Engineer: The surface this antibody Fv covers is a patch of helix, loop and strand on thioredoxin from Pseudomonadota.

The target sequence is: MTDPRFTPVTEATFAERVLQARQPVLVKFEADWCGPCKVMAPVLGEIAEEYGPELTVATVDIDQNASLPHRYGVRGVPTMLLFKDGQVVGQKVGVTPKADVVAMLEETLRA

The starting design is: VH: QVQLVQSGAEVKKPGSSVKVSCKASGGTFNNYRVHWVRQAPGQGLEWMGEILPIFGTTDYNQRFKGRVTITADESTSTAYMELSSLRSEDTAVYYCARIPLGDDIGLDVIWGQGTLVTVSS VL: DIVMTQTPLSLSVTPGQPASISCRSSQSVLYSNGVSFLHWYLQKPGQSPQLLIYEASNRASGVPDRFSGSGSGTDFTLKISRVEAEDVGVYYCMQDFKFPPTFGQGTKLEIK

Predicted complex (target, then binder):
Amino acid sequence: MTDPRFTPVTEATFAERVLQARQPVLVKFEADWCGPCKVMAPVLGEIAEEYGPELTVATVDIDQNASLPHRYGVRGVPTMLLFKDGQVVGQKVGVTPKADVVAMLEETLRA
Amino acid sequence: QVQLVQSGAEVKKPGSSVKVSCKASGGTFNNYRVHWVRQAPGQGLEWMGEILPIFGTTDYNQRFKGRVTITADESTSTAYMELSSLRSEDTAVYYCARIPLGDDIGLDVIWGQGTLVTVSS
Amino acid sequence: DIVMTQTPLSLSVTPGQPASISCRSSQSVLYSNGVSFLHWYLQKPGQSPQLLIYEASNRASGVPDRFSGSGSGTDFTLKISRVEAEDVGVYYCMQDFKFPPTFGQGTKLEIK
């Protein structure tokens, strides 16, 4: 079951849902076999709730959408990329404390 | 227009190191992938490694066995490639190239003019 | 490493005539979504390489439509429908499907 707080994104929808989005998008690259991705999910769920319409939290399954990690240099999962105005403005690799993700978001949202 | 301007030709002795620079004149390396490729005289192209300057993450061709180090300085829009423990076989023209992060390779691919490094005793 | 083998290694063409260059990879470079991570570069005399074709068949920005790429998986072809004087140089195929990226040996195109 997908988490309703997250927006699933594919190669076909990436431009519309991430690059052309009006608000910043935090994209989590993940895979079904990735245990640490499950650790990170509740952290990002809290962030999605707390930021509301200011932020979209999106997910990309790297096994079904391998061109995306290739094109963005994503080498492992989970990886979070922060997009603003179609550009990558931040990255967190691996399990990351909520405070560190929030710090990155605050820098971007308040810039 | 953006140009990648590389440092000048160098003559080096075996066992020494060389550091080649690649400056984005009129542009940046933010949100670009920077690749280094070399070409020995009369030979084909050989991929050496890459850096994603916004994050500082690198990947290297294992053929160089840790002799290559790629770095970037965002404040000067300059990428660097250092090759250590030079051998005569490292005589080549060294190219940098940038490719937009996330785009198909064919958009806005820009190459530097090349830097000849000659390794001789 | 994936070995990229080009044929022919040298090609001499009368202006206005077609040219065709083959590239074969030692392993498939086709991803399950139908994209082949195979690219073509031209290095004109005295110049840096320039991208011609990306992902097997897409022309890079500014590349004339007389250049076309085709193929999938392991067998790829670059075609020039009518060779012009400015097309001289060395053509390389390159894969970036598996690390490390690798180039073919190059095909030198000359005008008769």

How do they meet?

Analyst: Numbering is sequential along each chain. H: and L: mark the binder's heavy and light chains, and unprefixed residues are the target's. The light chain covers the helix bearing A66, S67, H70 and R71. H:L101 rests against Y72 and V88, H:E50 and H:D59 pair with R75, and H:N31 and H:F55 lie on the strands around V88. All structures and binding effects here are predictions, not measurements, and may be mistaken.

Engineer: For the first round, what's the likely effect of N to D at position L:33?

Analyst: Likely a gain in binding. In CDR-L1, asparagine hydrogen-bonds to E11, whereas aspartate bonds to both the backbone and side chain of S67. That seems to outweigh putting a negative charge near E11. Elsewhere, L:Y31 adds contact with S67 and a hydrogen bond to H70, and H:L52 meets G73, while H:E50 loses its salt bridge and H:F55 and H:L101 leave V88. This becomes the working design.

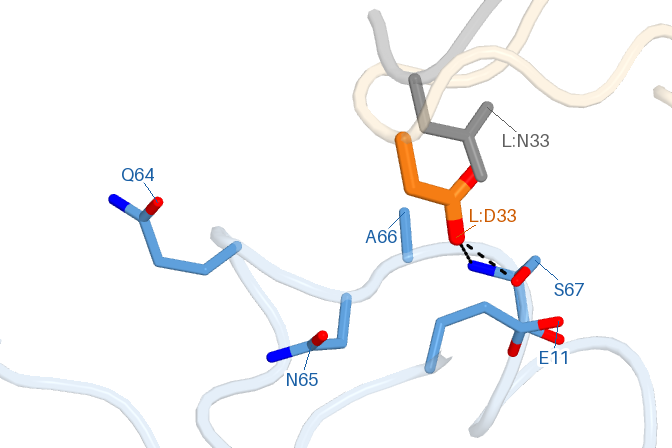
N to D at position L:33 near E11, A66 and S67, with the old side chain gray, the new one orange and target residues blue. Here and below, any dashes link polar atoms that lie close in one sampled model; the description keeps to bonds found in a majority of the models.

Engineer: With Y to F at position L:31, does binding match, exceed or fall short of the working design's?

Analyst: It is predicted to fall far short. The tyrosine lies against A66, S67 and H70 and hydrogen-bonds to H70. Phenylalanine gives no reliable placement on the target, but since it lacks only the hydroxyl, that bond is probably important.

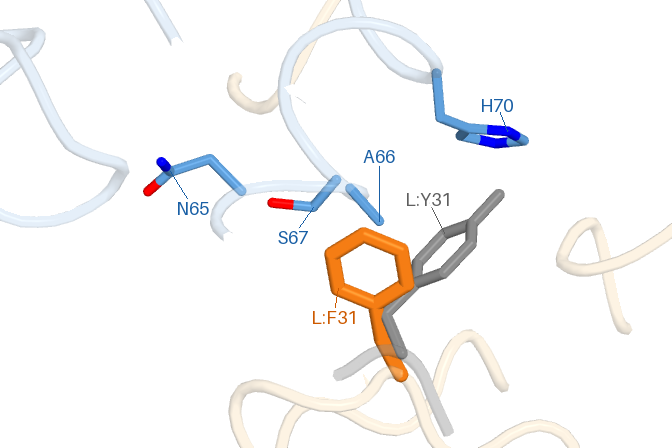
Y to F at position L:31, overlaid on the earlier pose beside A66, S67 and H70.

Engineer: If we introduce Y to R at position L:31, should we expect improvement?

Analyst: No, expect a steep decline. Again no dependable complex emerges. Arginine can donate hydrogen bonds, but a flexible, charged chain is presumably a poor substitute for a ring that lies on the helix and holds a hydroxyl at H70. Tyrosine stays.

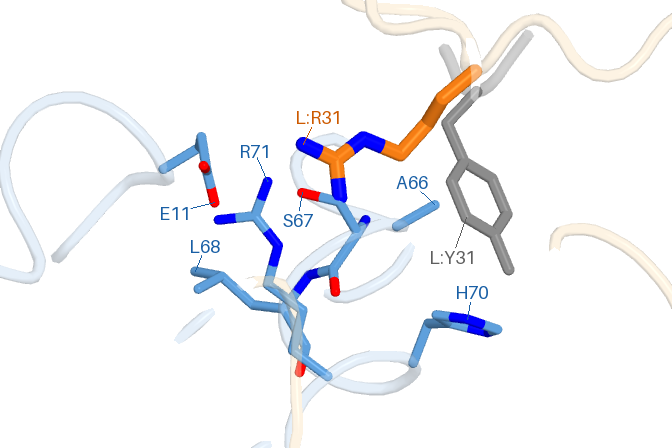
Y to R at position L:31, overlaid on the earlier pose near S67, H70 and R71.

Engineer: Predict how L to A at position H:101 affects complex formation.

Analyst: It is predicted to be strongly disfavoured. This CDR-H3 leucine sits against Y72, and with alanine the binding arrangement is uncertain. A methyl group is probably too short to keep that hydrophobic contact, so the change is dropped.

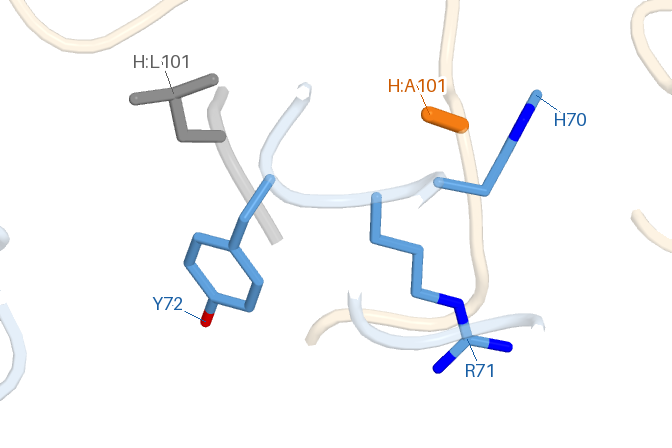
L to A at position H:101, superimposed on the earlier pose by H70, R71 and Y72.

Engineer: Does L to I at position H:52 outperform the working design?

Analyst: Yes, it is predicted to outperform it by a wide margin. In CDR-H2, leucine presses against G73, while isoleucine only grazes it. Meanwhile H:F55 regains V88, and L:D33 adds contact with N65 and a hydrogen bond to the A66 backbone. Moving the side chain's branch may let the wider interface settle, though the local contact alone doesn't explain the gain. The change is carried forward.

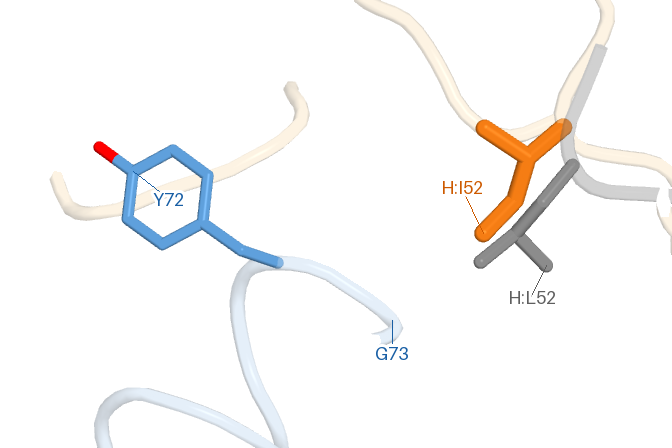
L to I at position H:52, beside Y72 and G73.

Engineer: What's the likely effect of R to L at position H:33?

Analyst: Likely a large loss in binding. The CDR-H1 arginine hydrogen-bonds to the backbone of H70 and R71. Leucine's side chain has no donors and finds no lasting contact, which plausibly explains the loss. The bond from L:D33 to A66 also disappears. Arginine stays.

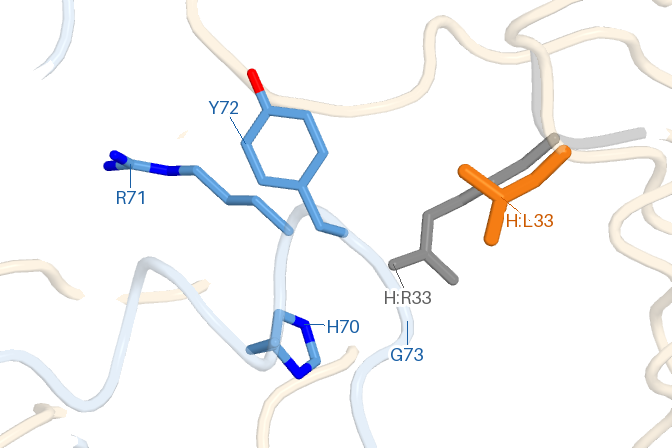
R to L at position H:33, with H70, R71, Y72 and G73.

Engineer: Determine whether reverting D to N at position L:33 retains, exceeds or falls short of the working design's binding.

Analyst: It falls well short in the predictions. Asparagine returns to bonding with E11 and gives up aspartate's hydrogen bonds to A66 and S67. L:Y31 also loses H70, and L:S32 loses its bond to the D63 backbone. A carboxylate suits the exposed backbone NH groups at the start of a helix, so aspartate may anchor the whole loop. It is kept.

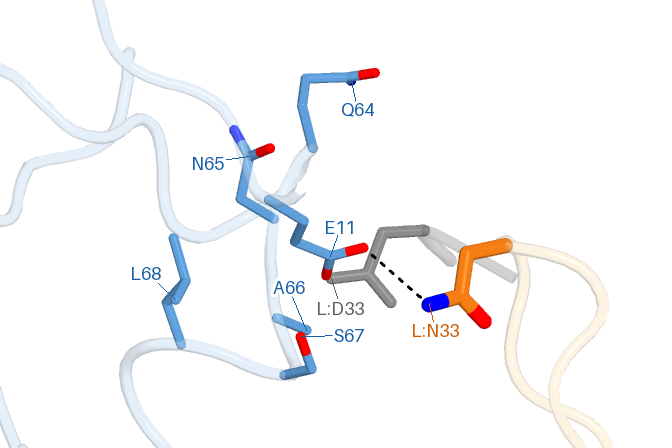
D to N at position L:33, near E11, N65, A66 and S67.

Engineer: If this round introduces T to I at position H:57, should the binder improve?

Analyst: No, expect a decline. Threonine only brushes R75, and isoleucine brushes both G73 and R75, while H:D103 gains contact with R71. These contacts don't explain the result, though a small polar group may suit this spot beside a charge. Threonine stays.

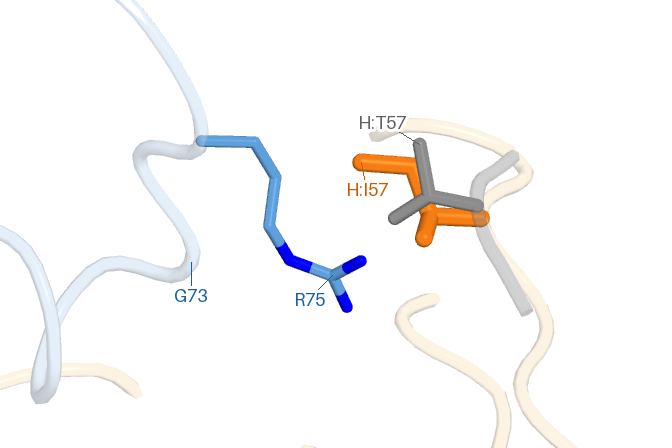
T to I at position H:57, beside G73 and R75.

Engineer: Predict the effect of T to Y at position H:58 on complex formation.

Analyst: It is predicted to be essentially unaffected. Either residue hydrogen-bonds to R75 through its own backbone, so the side chain probably matters little. The working design keeps threonine.

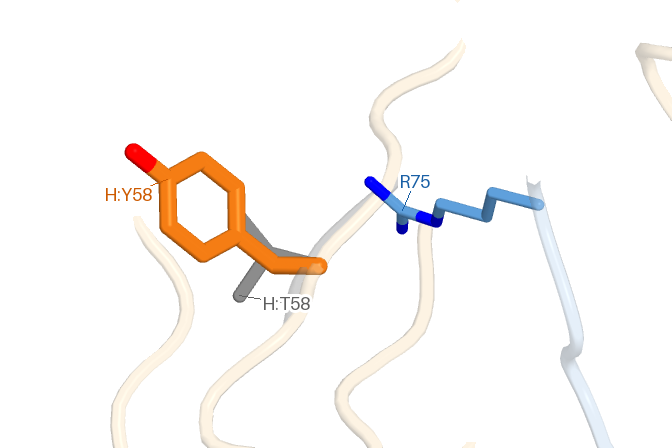
T to Y at position H:58, next to R75.

Engineer: Does F to Y at position L:37 outperform the working design?

Analyst: No, they are expected to perform alike. Phenylalanine touches S67, H70 and R71. Tyrosine keeps the latter two and hydrogen-bonds to R71. L:S32 switches its bond from D63 to E11, and L:D33 trades its N65 contact and A66 bond for a salt bridge with R71. Gains and losses appear to cancel, and phenylalanine stays.

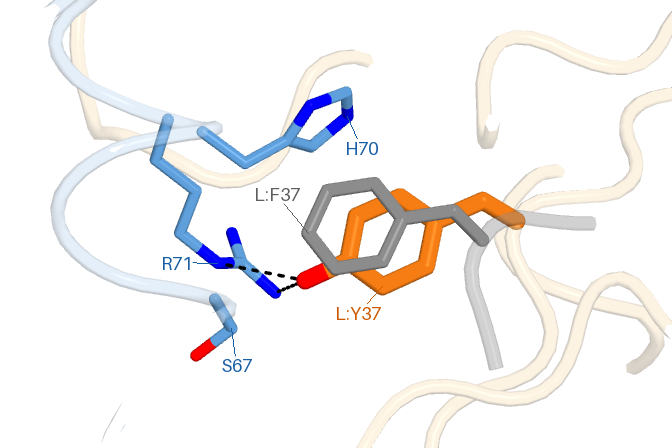
F to Y at position L:37, with S67, H70 and R71.

Engineer: What's the likely effect of N to L at position H:31?

Analyst: Likely a major loss in binding. Both residues lie against Q87 and V88, but only asparagine hydrogen-bonds to the V88 backbone. The bond from L:D33 to A66 goes too. This strand seems to need a polar partner, which similar bulk cannot replace, so asparagine remains.

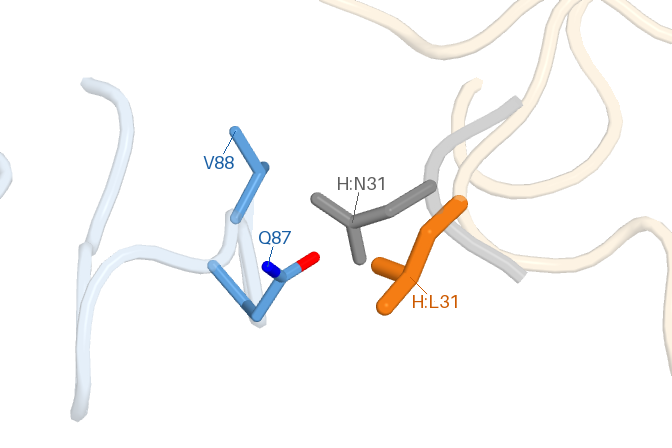
N to L at position H:31, beside Q87 and V88.

Engineer: With I to V at position H:52, does binding hold, rise or fall short?

Analyst: It is predicted to fall short. Valine, one carbon smaller, loses even isoleucine's light touch on G73. Taken with leucine's result, this suggests the site prefers both isoleucine's early branch and its length. Isoleucine is retained.

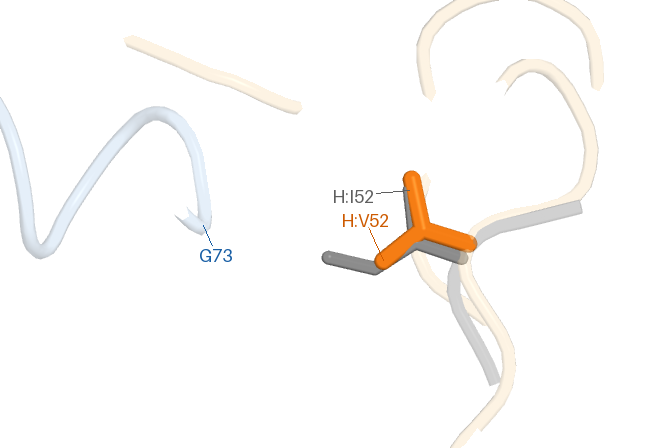
I to V at position H:52, next to G73.

Engineer: If we introduce L to R at position H:101, should we expect improvement?

Analyst: No, expect a sharp decline. Leucine's contact with Y72 has no counterpart to inspect, because the variant cannot be placed reliably. A long, positive side chain may be unwelcome on a hydrophobic spot next to R71. Leucine stays.

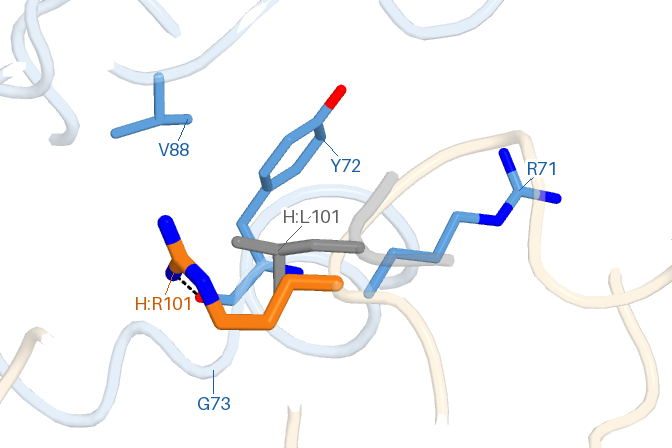
L to R at position H:101, overlaid on the earlier pose near R71, Y72 and V88.

Engineer: Predict how D to P at position H:103 affects complex formation.

Analyst: It is predicted to be favoured. In CDR-H3, aspartate touches L19 and forms a salt bridge with R71. Proline gives up the bridge, but nestles against both residues and hydrogen-bonds to R71 through its own backbone. H:G102 loses its backbone bond with R71, and the charge of L:D33 again lies near E11. Nonpolar contact and a stiffer loop may outweigh those costs. Proline joins the working design.

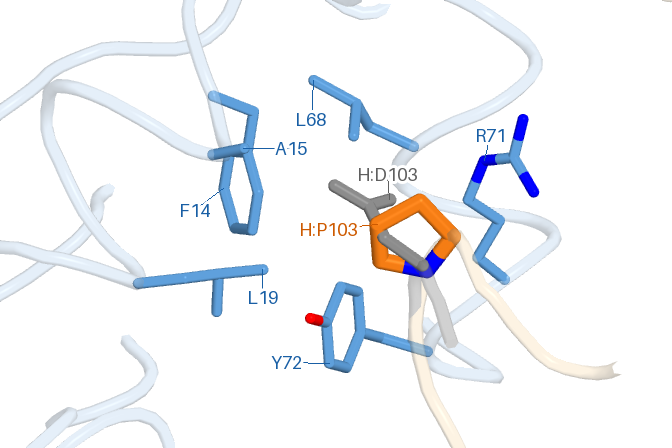
D to P at position H:103, near L19, L68, R71 and Y72.

Engineer: Does L to F at position H:101 outperform that working design?

Analyst: No, it is predicted to underperform. Both side chains meet Y72, and with phenylalanine H:G102 gains a backbone bond to R71 while the charges of L:D33 and E11 are no longer close. Nothing there accounts for the decline, though the ring may fit less well. Leucine is kept.

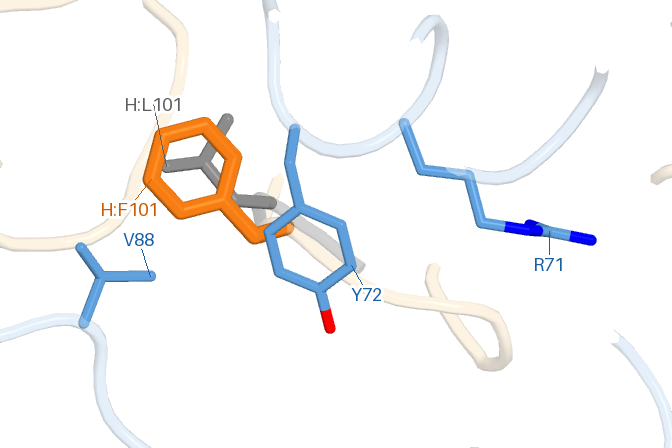
L to F at position H:101, with R71, Y72 and V88.

Engineer: Which design comes out best overall?

Analyst: The one combining N to D at position L:33, L to I at position H:52 and D to P at position H:103. It is predicted to bind far better than the start, with a confidently modelled interface.

Its sequence is: VH: QVQLVQSGAEVKKPGSSVKVSCKASGGTFNNYRVHWVRQAPGQGLEWMGEIIPIFGTTDYNQRFKGRVTITADESTSTAYMELSSLRSEDTAVYYCARIPLGPDIGLDVIWGQGTLVTVSS VL: DIVMTQTPLSLSVTPGQPASISCRSSQSVLYSDGVSFLHWYLQKPGQSPQLLIYEASNRASGVPDRFSGSGSGTDFTLKISRVEAEDVGVYYCMQDFKFPPTFGQGTKLEIK

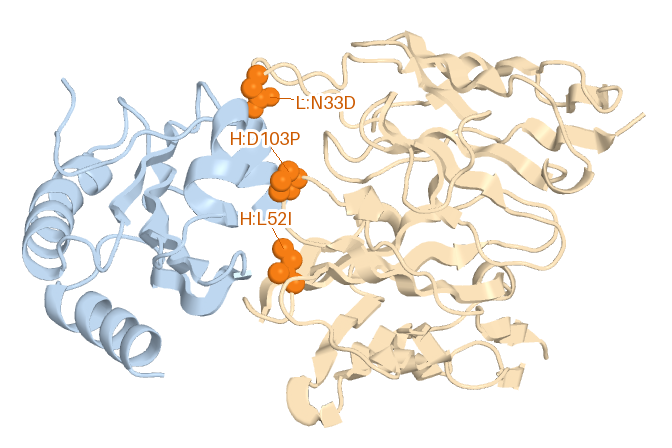
The whole final complex, with the target pale blue, the binder pale orange and side chains that differ from the start as orange spheres.

Engineer: So what does this target want from a binder?

Analyst: The predictions favour polar side chains that bond to its backbone: aspartate at L:33 for A66 and S67, arginine at H:33 for H70 and R71, and asparagine at H:31 for V88. They also favour tyrosine, with its hydroxyl, at L:31 against H70. The nonpolar sites appear selective for shape, preferring leucine at H:101 on Y72, isoleucine at H:52 near G73, and proline at H:103 against L19 and R71.

H:F55 on L81, V88 and Q91, and the salt bridges from H:D59 to R75 and L:E55 to R71, also feature in the modelled interface, though no round changes those residues. Tyrosine is tolerated at H:58 and L:37 without clear benefit.

The predictions argue against replacing the polar anchors at H:31 and H:33 with leucine, neutralising L:D33, putting phenylalanine or arginine at L:31, shortening H:I52, or placing isoleucine at H:57. At H:101, they advise against a tiny, positively charged or aromatic side chain.